# Side-chain choices for a minibinder against a UspA domain protein

Target, a UspA domain-containing protein from Betaproteobacteria: MKLLVAIDGSAGALAALRFAMDLAAAGLPCSFVLVNVQEPASLYEVMTAHDAERIDAVRSAAGADLLRPAEALLEAAGHGFESEVAGGAPENLIPELAENYGCDLILLGARGAGHPEAGGLGKVALAVLTTATVPVTIVRQLAQDDGNSDAGDDGGRPNEEGV

Starting minibinder, 92 residues: GAAEAEAAYGRSIAEVQAIMDEFFEELNRAESMAEGLRLIANAKRRLMRKISGLKSFTEEQKRIIKGWVELTMRNGLQQAIRGEHRRLRRQQ

The predicted pose of the binder on its target:
């Protein structure tokens, strides 16, 4: 099987990758496709920066940086994978990449890096569920796993795990 | 006045962005590489005409917007290529 995992730097995306790795550890013969989708610079951003090529290069490098921890986890576990930074709208591009890579399953976090709340599904997850031609697994972050990108909201209770 | 000039600038930026957004919606529905390439060529032509007609923009500003069009159309070309690969894979 080929598993696509969308990586956007959120704790939810990391949880989705861990779940995909748990499937492999449970005996699923699989390989991985890690994707980061960078939305292209808006015209407003380009007019402000005066350099469309520079903004594009920065976004591509940021995407590669976001993939690196996921790549390292798969390398350490000895899993085969491919990875790609692609430009476009995530809601359209994730299903397209899954089809083009011949993926059998898409795994996403319940919410992305830009969505600060745990209530409900993010816009990208909802859109992918609607348009994907393969099964989609939405993985929620565990309550004791606190991603720094979402740290400091009203849910800032100490994460103390009692046994 | 100044408020009207700022609003006209913002409207022009939004109009150019909307043409690009419409193009990607059409490209997403394209059923062949030939259709995708035709959509790219037509959208690029439409955008270049729109940009050339922007009266309140300097030539440097127009050059920057045209550069954004070229860069963003590379994404369109990649989308058309992926659509063709998907179609060929499905035929197998």
């Amino acid at each position: 099987m080929k598993l696509l995992v969308a990586i956007d730097g959120s704790a939810g995306a990391l949880a989705a990758l861990r779940f995909a790795m748990d499937l492999a550890a449970a005996g699923l013969p699989c390989s991985f496709v890690l994707v980061n989708v960078q939305e292209p610079a808006s015209l407003y951003e380009v007019m402000t920066a005066h350099d469309a090529e520079r903004i594009d290069a920065v976004r591509s490098a940021a995407g590669a940086d976001l993939l690196r921890p996921a790549e390292a986890l798969l390398e350490a576990a000895g899993h085969g994978f491919e990875s790609e930074v692609a430009g476009g709208a995530p809601e359209n591009l994730i299903p397209e990449l899954a089809e083009n890579y011949g993926c059998d399953l898409i795994l996403l976090g319940a919410r992305g890096a830009g969505h600060p709340e745990a209530g409900g599904l993010g816009k990208v997850a909802l859109a992918v569920l609607t348009t994907a031609t393969v099964p989609v697994t939405i993985v929620r972050q565990l309550a004791q796993d606190d991603g720094n990108s979402d740290a400091g909201d009203d849910g800032g209770r100490p994460n103390e795990e009692g046994v | 006045g100044a408020a009207e000039a700022e609003a006209a600038y913002g409207r022009s930026i939004a109009e150019v962005q909307a043409i690009m957004d419409e193009f990607f919606e059409e490209l997403n529905r394209a059923e062949s590489m030939a259709e995708g390439l035709r959509l790219i060529a037509n959208a690029k032509r439409r955008l270049m005409r729109k940009i050339s007609g922007l009266k309140s923009f300097t030539e440097e500003q127009k050059r920057i917007i045209k550069g954004w069009v070229e860069l963003t159309m590379r994404n369109g070309l990649q989308q058309a290529i992926r659509g063709e690969h998907r179609r060929l894979r499905r035929q197998q």

One side of the target site is largely hydrophobic, built around L43, V46 and M47. The other is acidic, with E96 and E99 next to N100. The site also includes the target's loop residues P40 and G87 and a helical stretch carrying A52, E53 and D56. The binder meets this surface mainly through helices 1 and 3.

Every verdict on binding here comes from a computed assessment of a modelled structure, and nothing is measured. Each design is made from the best one so far, called the working design, and compared with it.

## Around target L43 and M47

The first design changes I to W at position 13, and predicted affinity is much lower. The binder's I13, on helix 1, rests against target L43, whereas the tryptophan version cannot be placed reliably on the target. A likely explanation is that the indole ring is too large for the space isoleucine fills.

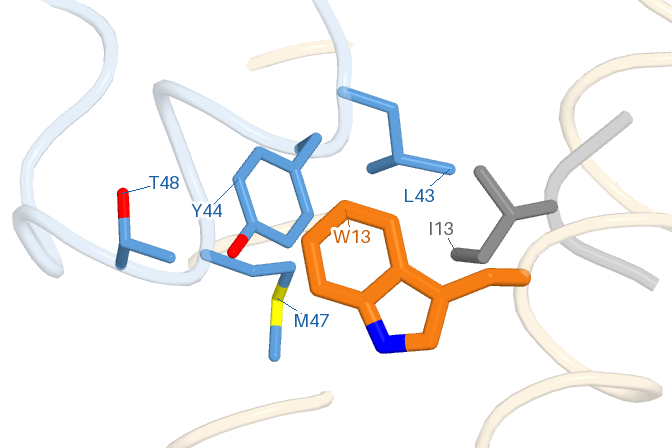
I to W at position 13, with the old side chain in gray, the new one in orange and target L43, Y44, M47 and T48 in blue. Each close-up shows one of several predicted models, with close polar atoms joined by dashes; the description keeps to bonds found in a majority of the models.

With Q to E at position 17, predicted binding is essentially unchanged. The binder's Q17 hydrogen bonds to the backbone of target L43, and the similarly shaped glutamate makes such a bond too, while also packing against L43. New contacts elsewhere, including binder Y9 with target M47, bring no clear advantage, so the working design keeps Q17.

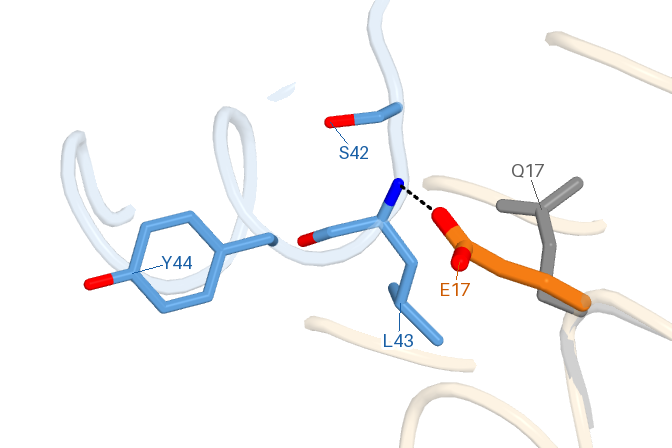
Q to E at position 17, beside target S42, L43 and Y44.

Combining Y to V at position 9 with I to L at position 65 is expected to reduce affinity sharply. Binder Y9 only grazes target M47, while I65, on helix 3, sits against both L43 and M47. The variant has no dependable bound model. Leucine's different branching may spoil the fit, but the loss cannot be assigned to either mutation.

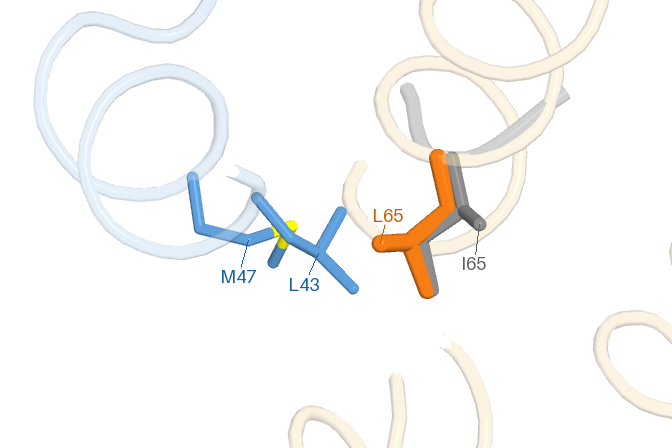
I to L at position 65, with target L43 and M47.

## The acidic patch and other helix contacts

The next design pairs L to Y at position 71 with R to S at position 82, and predicted binding is reduced. Binder L71 lies against target A52 and E53. Binder R82 forms a salt bridge with target E96 and uses its backbone to hydrogen bond to N100. Serine cannot supply that charge pair, though with two mutations and an uncertain placement, the cause stays open.

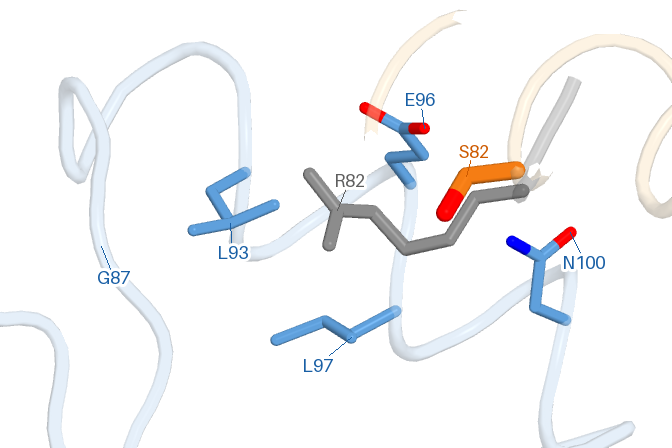
R to S at position 82, laid onto the earlier design's pose near target L93, E96 and N100.

On its own, R to H at position 86 lowers predicted affinity. The binder's R86, a turn beyond R82, packs against target E99 and forms a salt bridge with it. No trustworthy pose emerges for histidine, but it is shorter and mostly uncharged at neutral pH, so it probably cannot maintain that pairing.

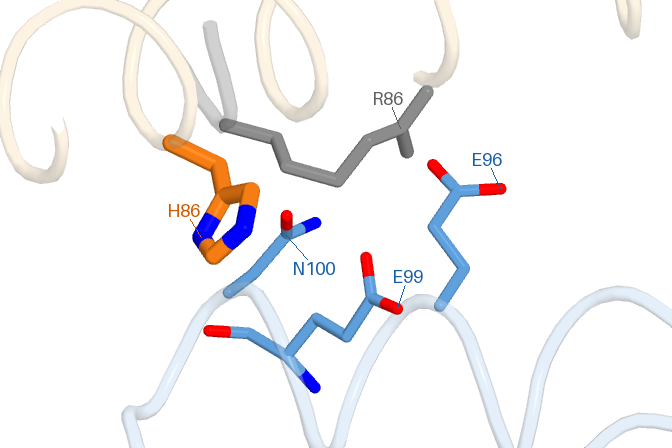
R to H at position 86, with target E96, E99 and N100.

Predicted affinity is also lower for E to Q at position 60 together with R to V at position 86. Binder E60 has no consistent contact with the target, whereas valine at 86 removes the charge that pairs with target E99. The new contacts are unresolved, but the histidine result makes the lost arginine the likelier cause.

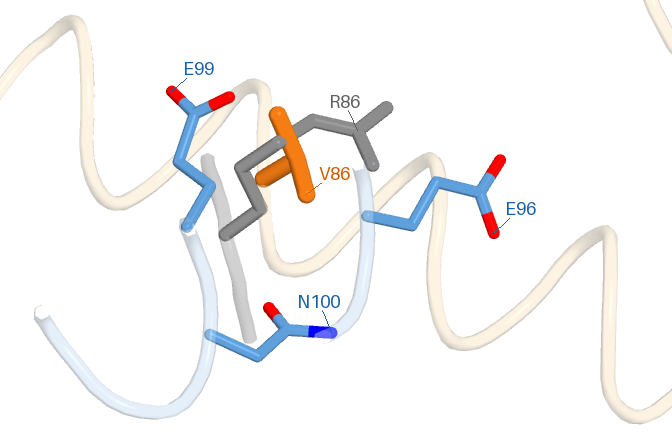
R to V at position 86, near target E96, E99 and N100.

A design with I to V at position 65 and R to K at position 82 is expected to reduce affinity. Valine offers one carbon fewer to target L43 and M47. Lysine keeps a positive charge but lacks the broad guanidinium group that arginine presents to target E96. Either could matter, and the modelled complex is too uncertain to separate them.

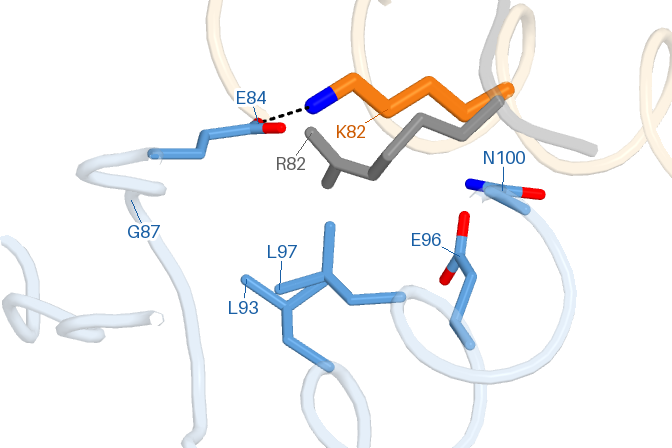
R to K at position 82, among target E84, L93, E96 and N100.

Changing Q to L at position 17 and Q to N at position 79 leaves predicted binding greatly reduced. Leucine's side chain cannot reproduce the hydrogen bond from binder Q17 to the backbone of target L43, while binder Q79 only brushes target E96. That points toward position 17, tentatively, since the mutations come together and yield no reliable pose.

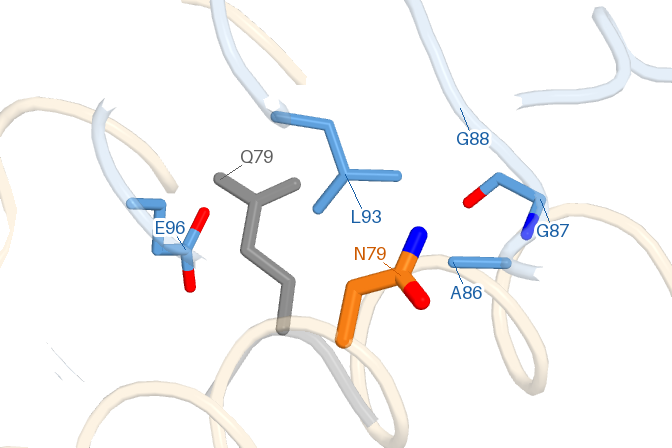
Q to N at position 79, overlaid on the earlier design's pose beside target G87, L93 and E96.

For Q to S at position 79 plus R to Y at position 82, predicted affinity is lower. Binder Q79 has little contact to lose, but tyrosine cannot replace the salt bridge from R82 to target E96. That is a plausible cause, although the variant's position on the target is unsettled. The starting sequence remains the working design.

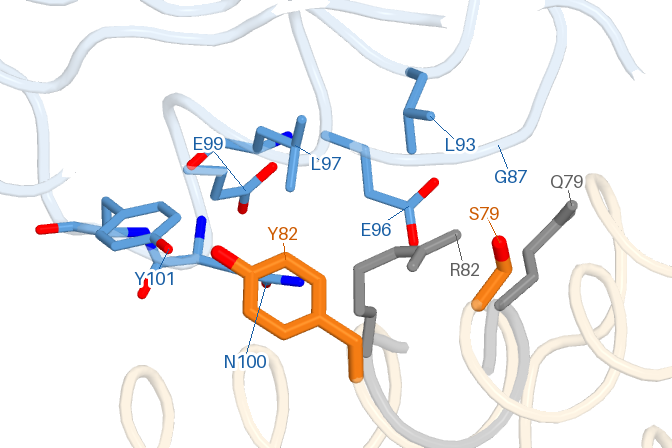
R to Y at position 82 and Q to S at position 79, laid onto the earlier design's pose near target L93, E96, E99 and N100.

## Along binder helix 3

The mutation N to I at position 75 is expected to enhance affinity greatly. Binder N75 hardly reaches target P40 and G87, whereas isoleucine packs against P40. A proline ring offers a nonpolar surface, which probably suits a hydrocarbon side chain better than an amide. Farther along, binder R86 gains contact with target E96, and binder R89 hydrogen bonds to the backbone of target E99. I75 is carried forward in the working design.

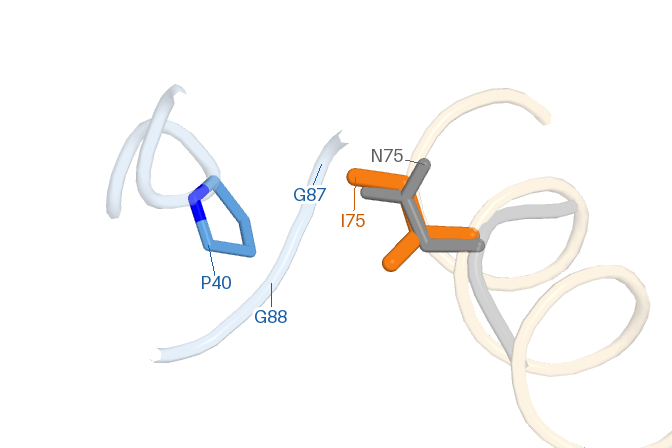
N to I at position 75, with target P40, G87 and G88.

Predicted binding is reduced by L to Q at position 71. In the working design, binder L71 lies across target A52, E53 and D56. Glutamine contacts only D56, to which it hydrogen bonds, and the backbone bonds from binder R82 and R86 to target N100 disappear. The new polar bond, even with gains at target S42 and N92, apparently does not repay these losses.

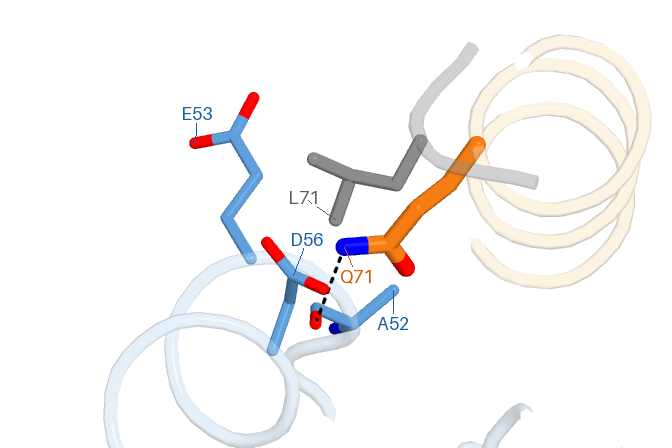
L to Q at position 71, beside target A52, E53 and D56.

With R to E at position 82, predicted affinity is far lower. Binder R82 packs against target L93 and E96, pairs with the E96 charge and bonds through its backbone to N100. Glutamate keeps none of this and ends up near target E84, another negative charge. Repulsion likely adds to the cost of the missing contacts.

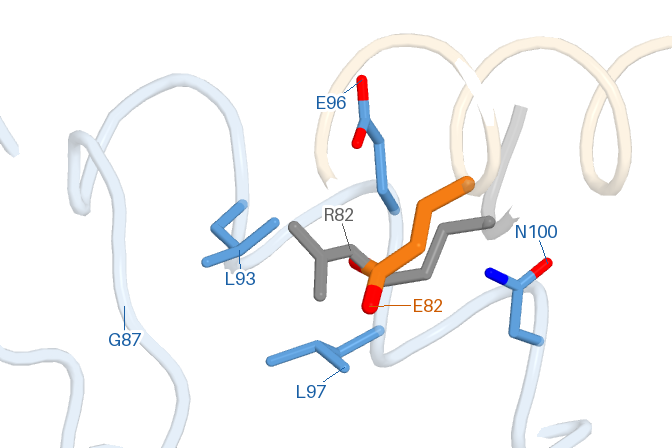
R to E at position 82, with target G87, L93, E96, L97 and N100.

## Binder helix 1 at target L43

Changing Q to D at position 17 is expected to reduce affinity substantially. Aspartate loses the hydrogen bond to the backbone of target L43 and scarcely contacts that residue. Binder I13 also loses target Y44 and M47, and binder I64 loses M47, although binder R74 gains a salt bridge with target E53. Since glutamate is tolerated in the starting design, the trouble is probably aspartate's shorter reach more than its charge.

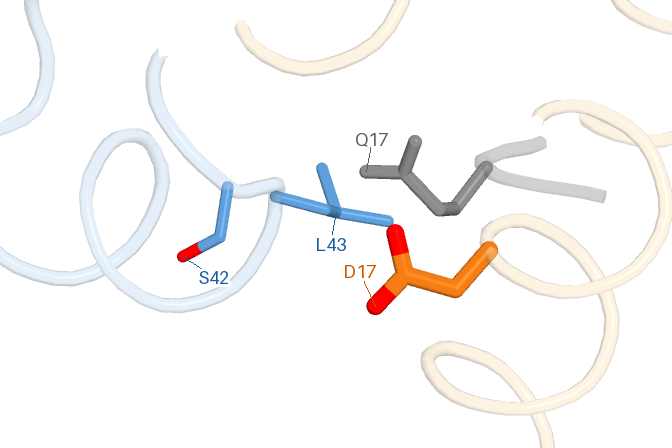
Q to D at position 17, next to target S42 and L43.

The design with I to V at position 13 has lower predicted affinity. Binder I13 spans target L43, Y44 and M47, but valine reaches only L43, and binder I64 again loses M47. Taken with the tryptophan result, this suggests a narrow size preference, with valine too small and tryptophan too large.

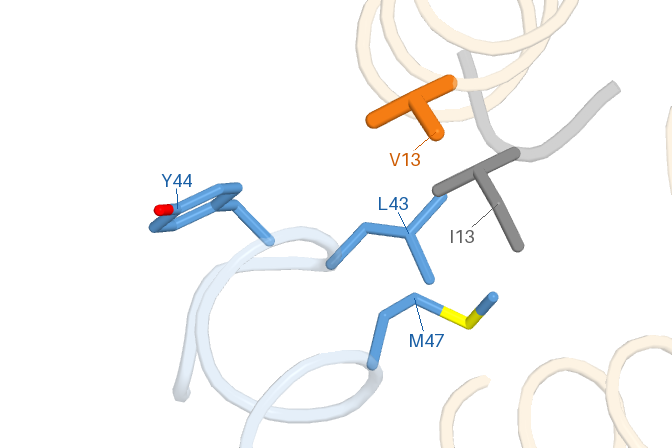
I to V at position 13, with target L43, Y44 and M47.

## Contacts with the target's helices

For L to I at position 71, predicted binding is improved. Both side chains touch target A52, E53 and D56, so the local contacts do not explain the gain. Isoleucine's branching may seat the binder a little differently, since binder Q17 now meets target S42 and binder R82 hydrogen bonds to the backbone of target G87. I71 joins I75 in the working design.

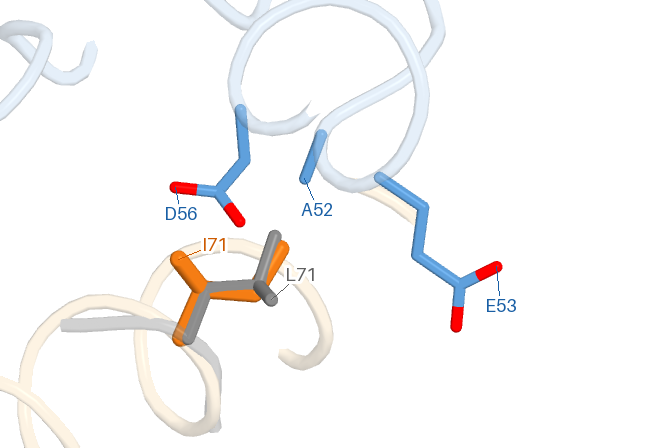
L to I at position 71, alongside target A52, E53 and D56.

Together, V to F at position 16 and F to A at position 57 give higher predicted affinity. Binder F16 packs against target L43, as valine does. In the binder's loop, F57 by now only skims target M47, and alanine makes no lasting contact. Elsewhere, binder F24 meets target P40 and binder R74 forms a salt bridge with target D56, while binder I13 and I65 lose target Y44 and M47, respectively. The larger ring may cover L43 better, but neither mutation is tested alone. Both are carried forward.

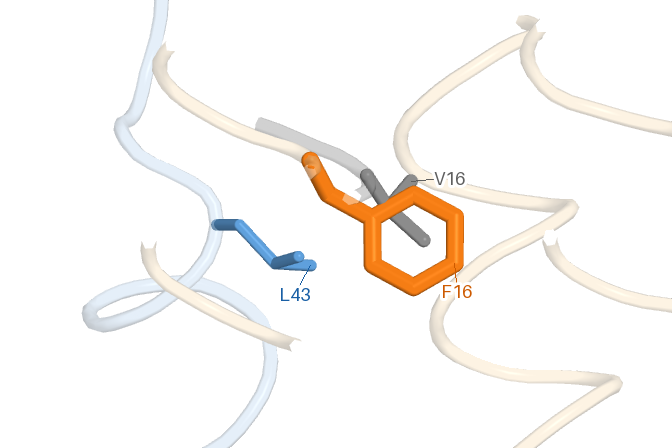
V to F at position 16, with target L43.

As a single mutation, R to K at position 82 makes predicted affinity much lower. Lysine keeps the backbone bond to target N100, but pairs with target E84 and leans on L97, giving up arginine's contacts with G87, L93 and E96. The salt bridge from binder R74 to target D56 also goes. Positive charge alone seems insufficient, probably because arginine's longer side chain and flat tip can serve several partners at once.

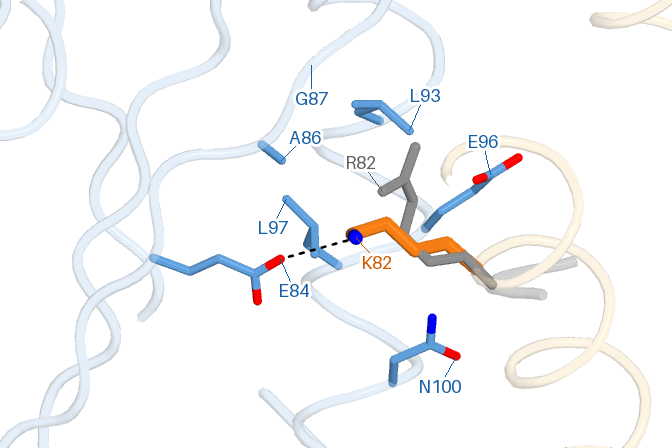
R to K at position 82, among target E84, G87, L93, E96, L97 and N100.

## The whole interface

The best design overall carries V to F at position 16, F to A at position 57, L to I at position 71 and N to I at position 75. Its predicted affinity is much higher than that of the starting design, and its interface is modelled with confidence.

Final sequence: GAAEAEAAYGRSIAEFQAIMDEFFEELNRAESMAEGLRLIANAKRRLMRKISGLKSATEEQKRIIKGWVEITMRIGLQQAIRGEHRRLRRQQ

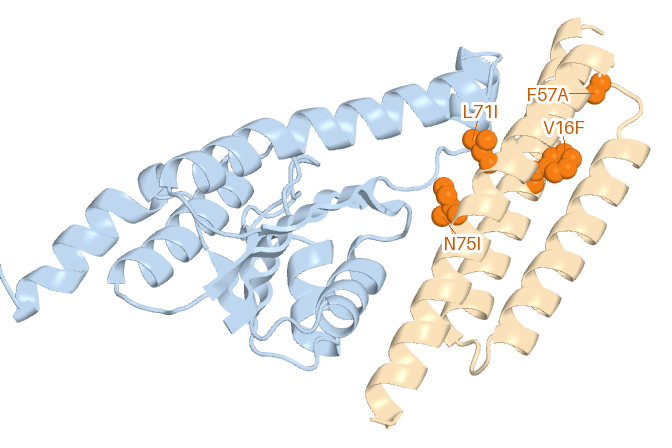
The final complex, with the target in pale blue, the binder in pale orange and side chains that differ from the start as orange spheres.

The predictions favor a binder that surrounds target L43, V46 and M47 with hydrophobic side chains, here Y9, I13, F16, I64, I65 and W68. Binder W68, which is never varied, also hydrogen bonds to the backbone of target A41. Position 17 appears to need a polar side chain long enough to reach the target L43 backbone, as Q and E are. On helix 3, isoleucine is the preferred residue among those tried at both 75, against target P40, and 71, across target A52, E53 and D56.

At the acidic patch, the predictions favor arginine at binder positions 82 and 86, paired with target E96 and E99, with binder R89 and R90 adding contacts nearby. They argue against making position 13 smaller or much bulkier, shortening position 17, placing a polar amide at 71 or 75, and replacing R82 or R86. At position 82, even lysine is one to avoid.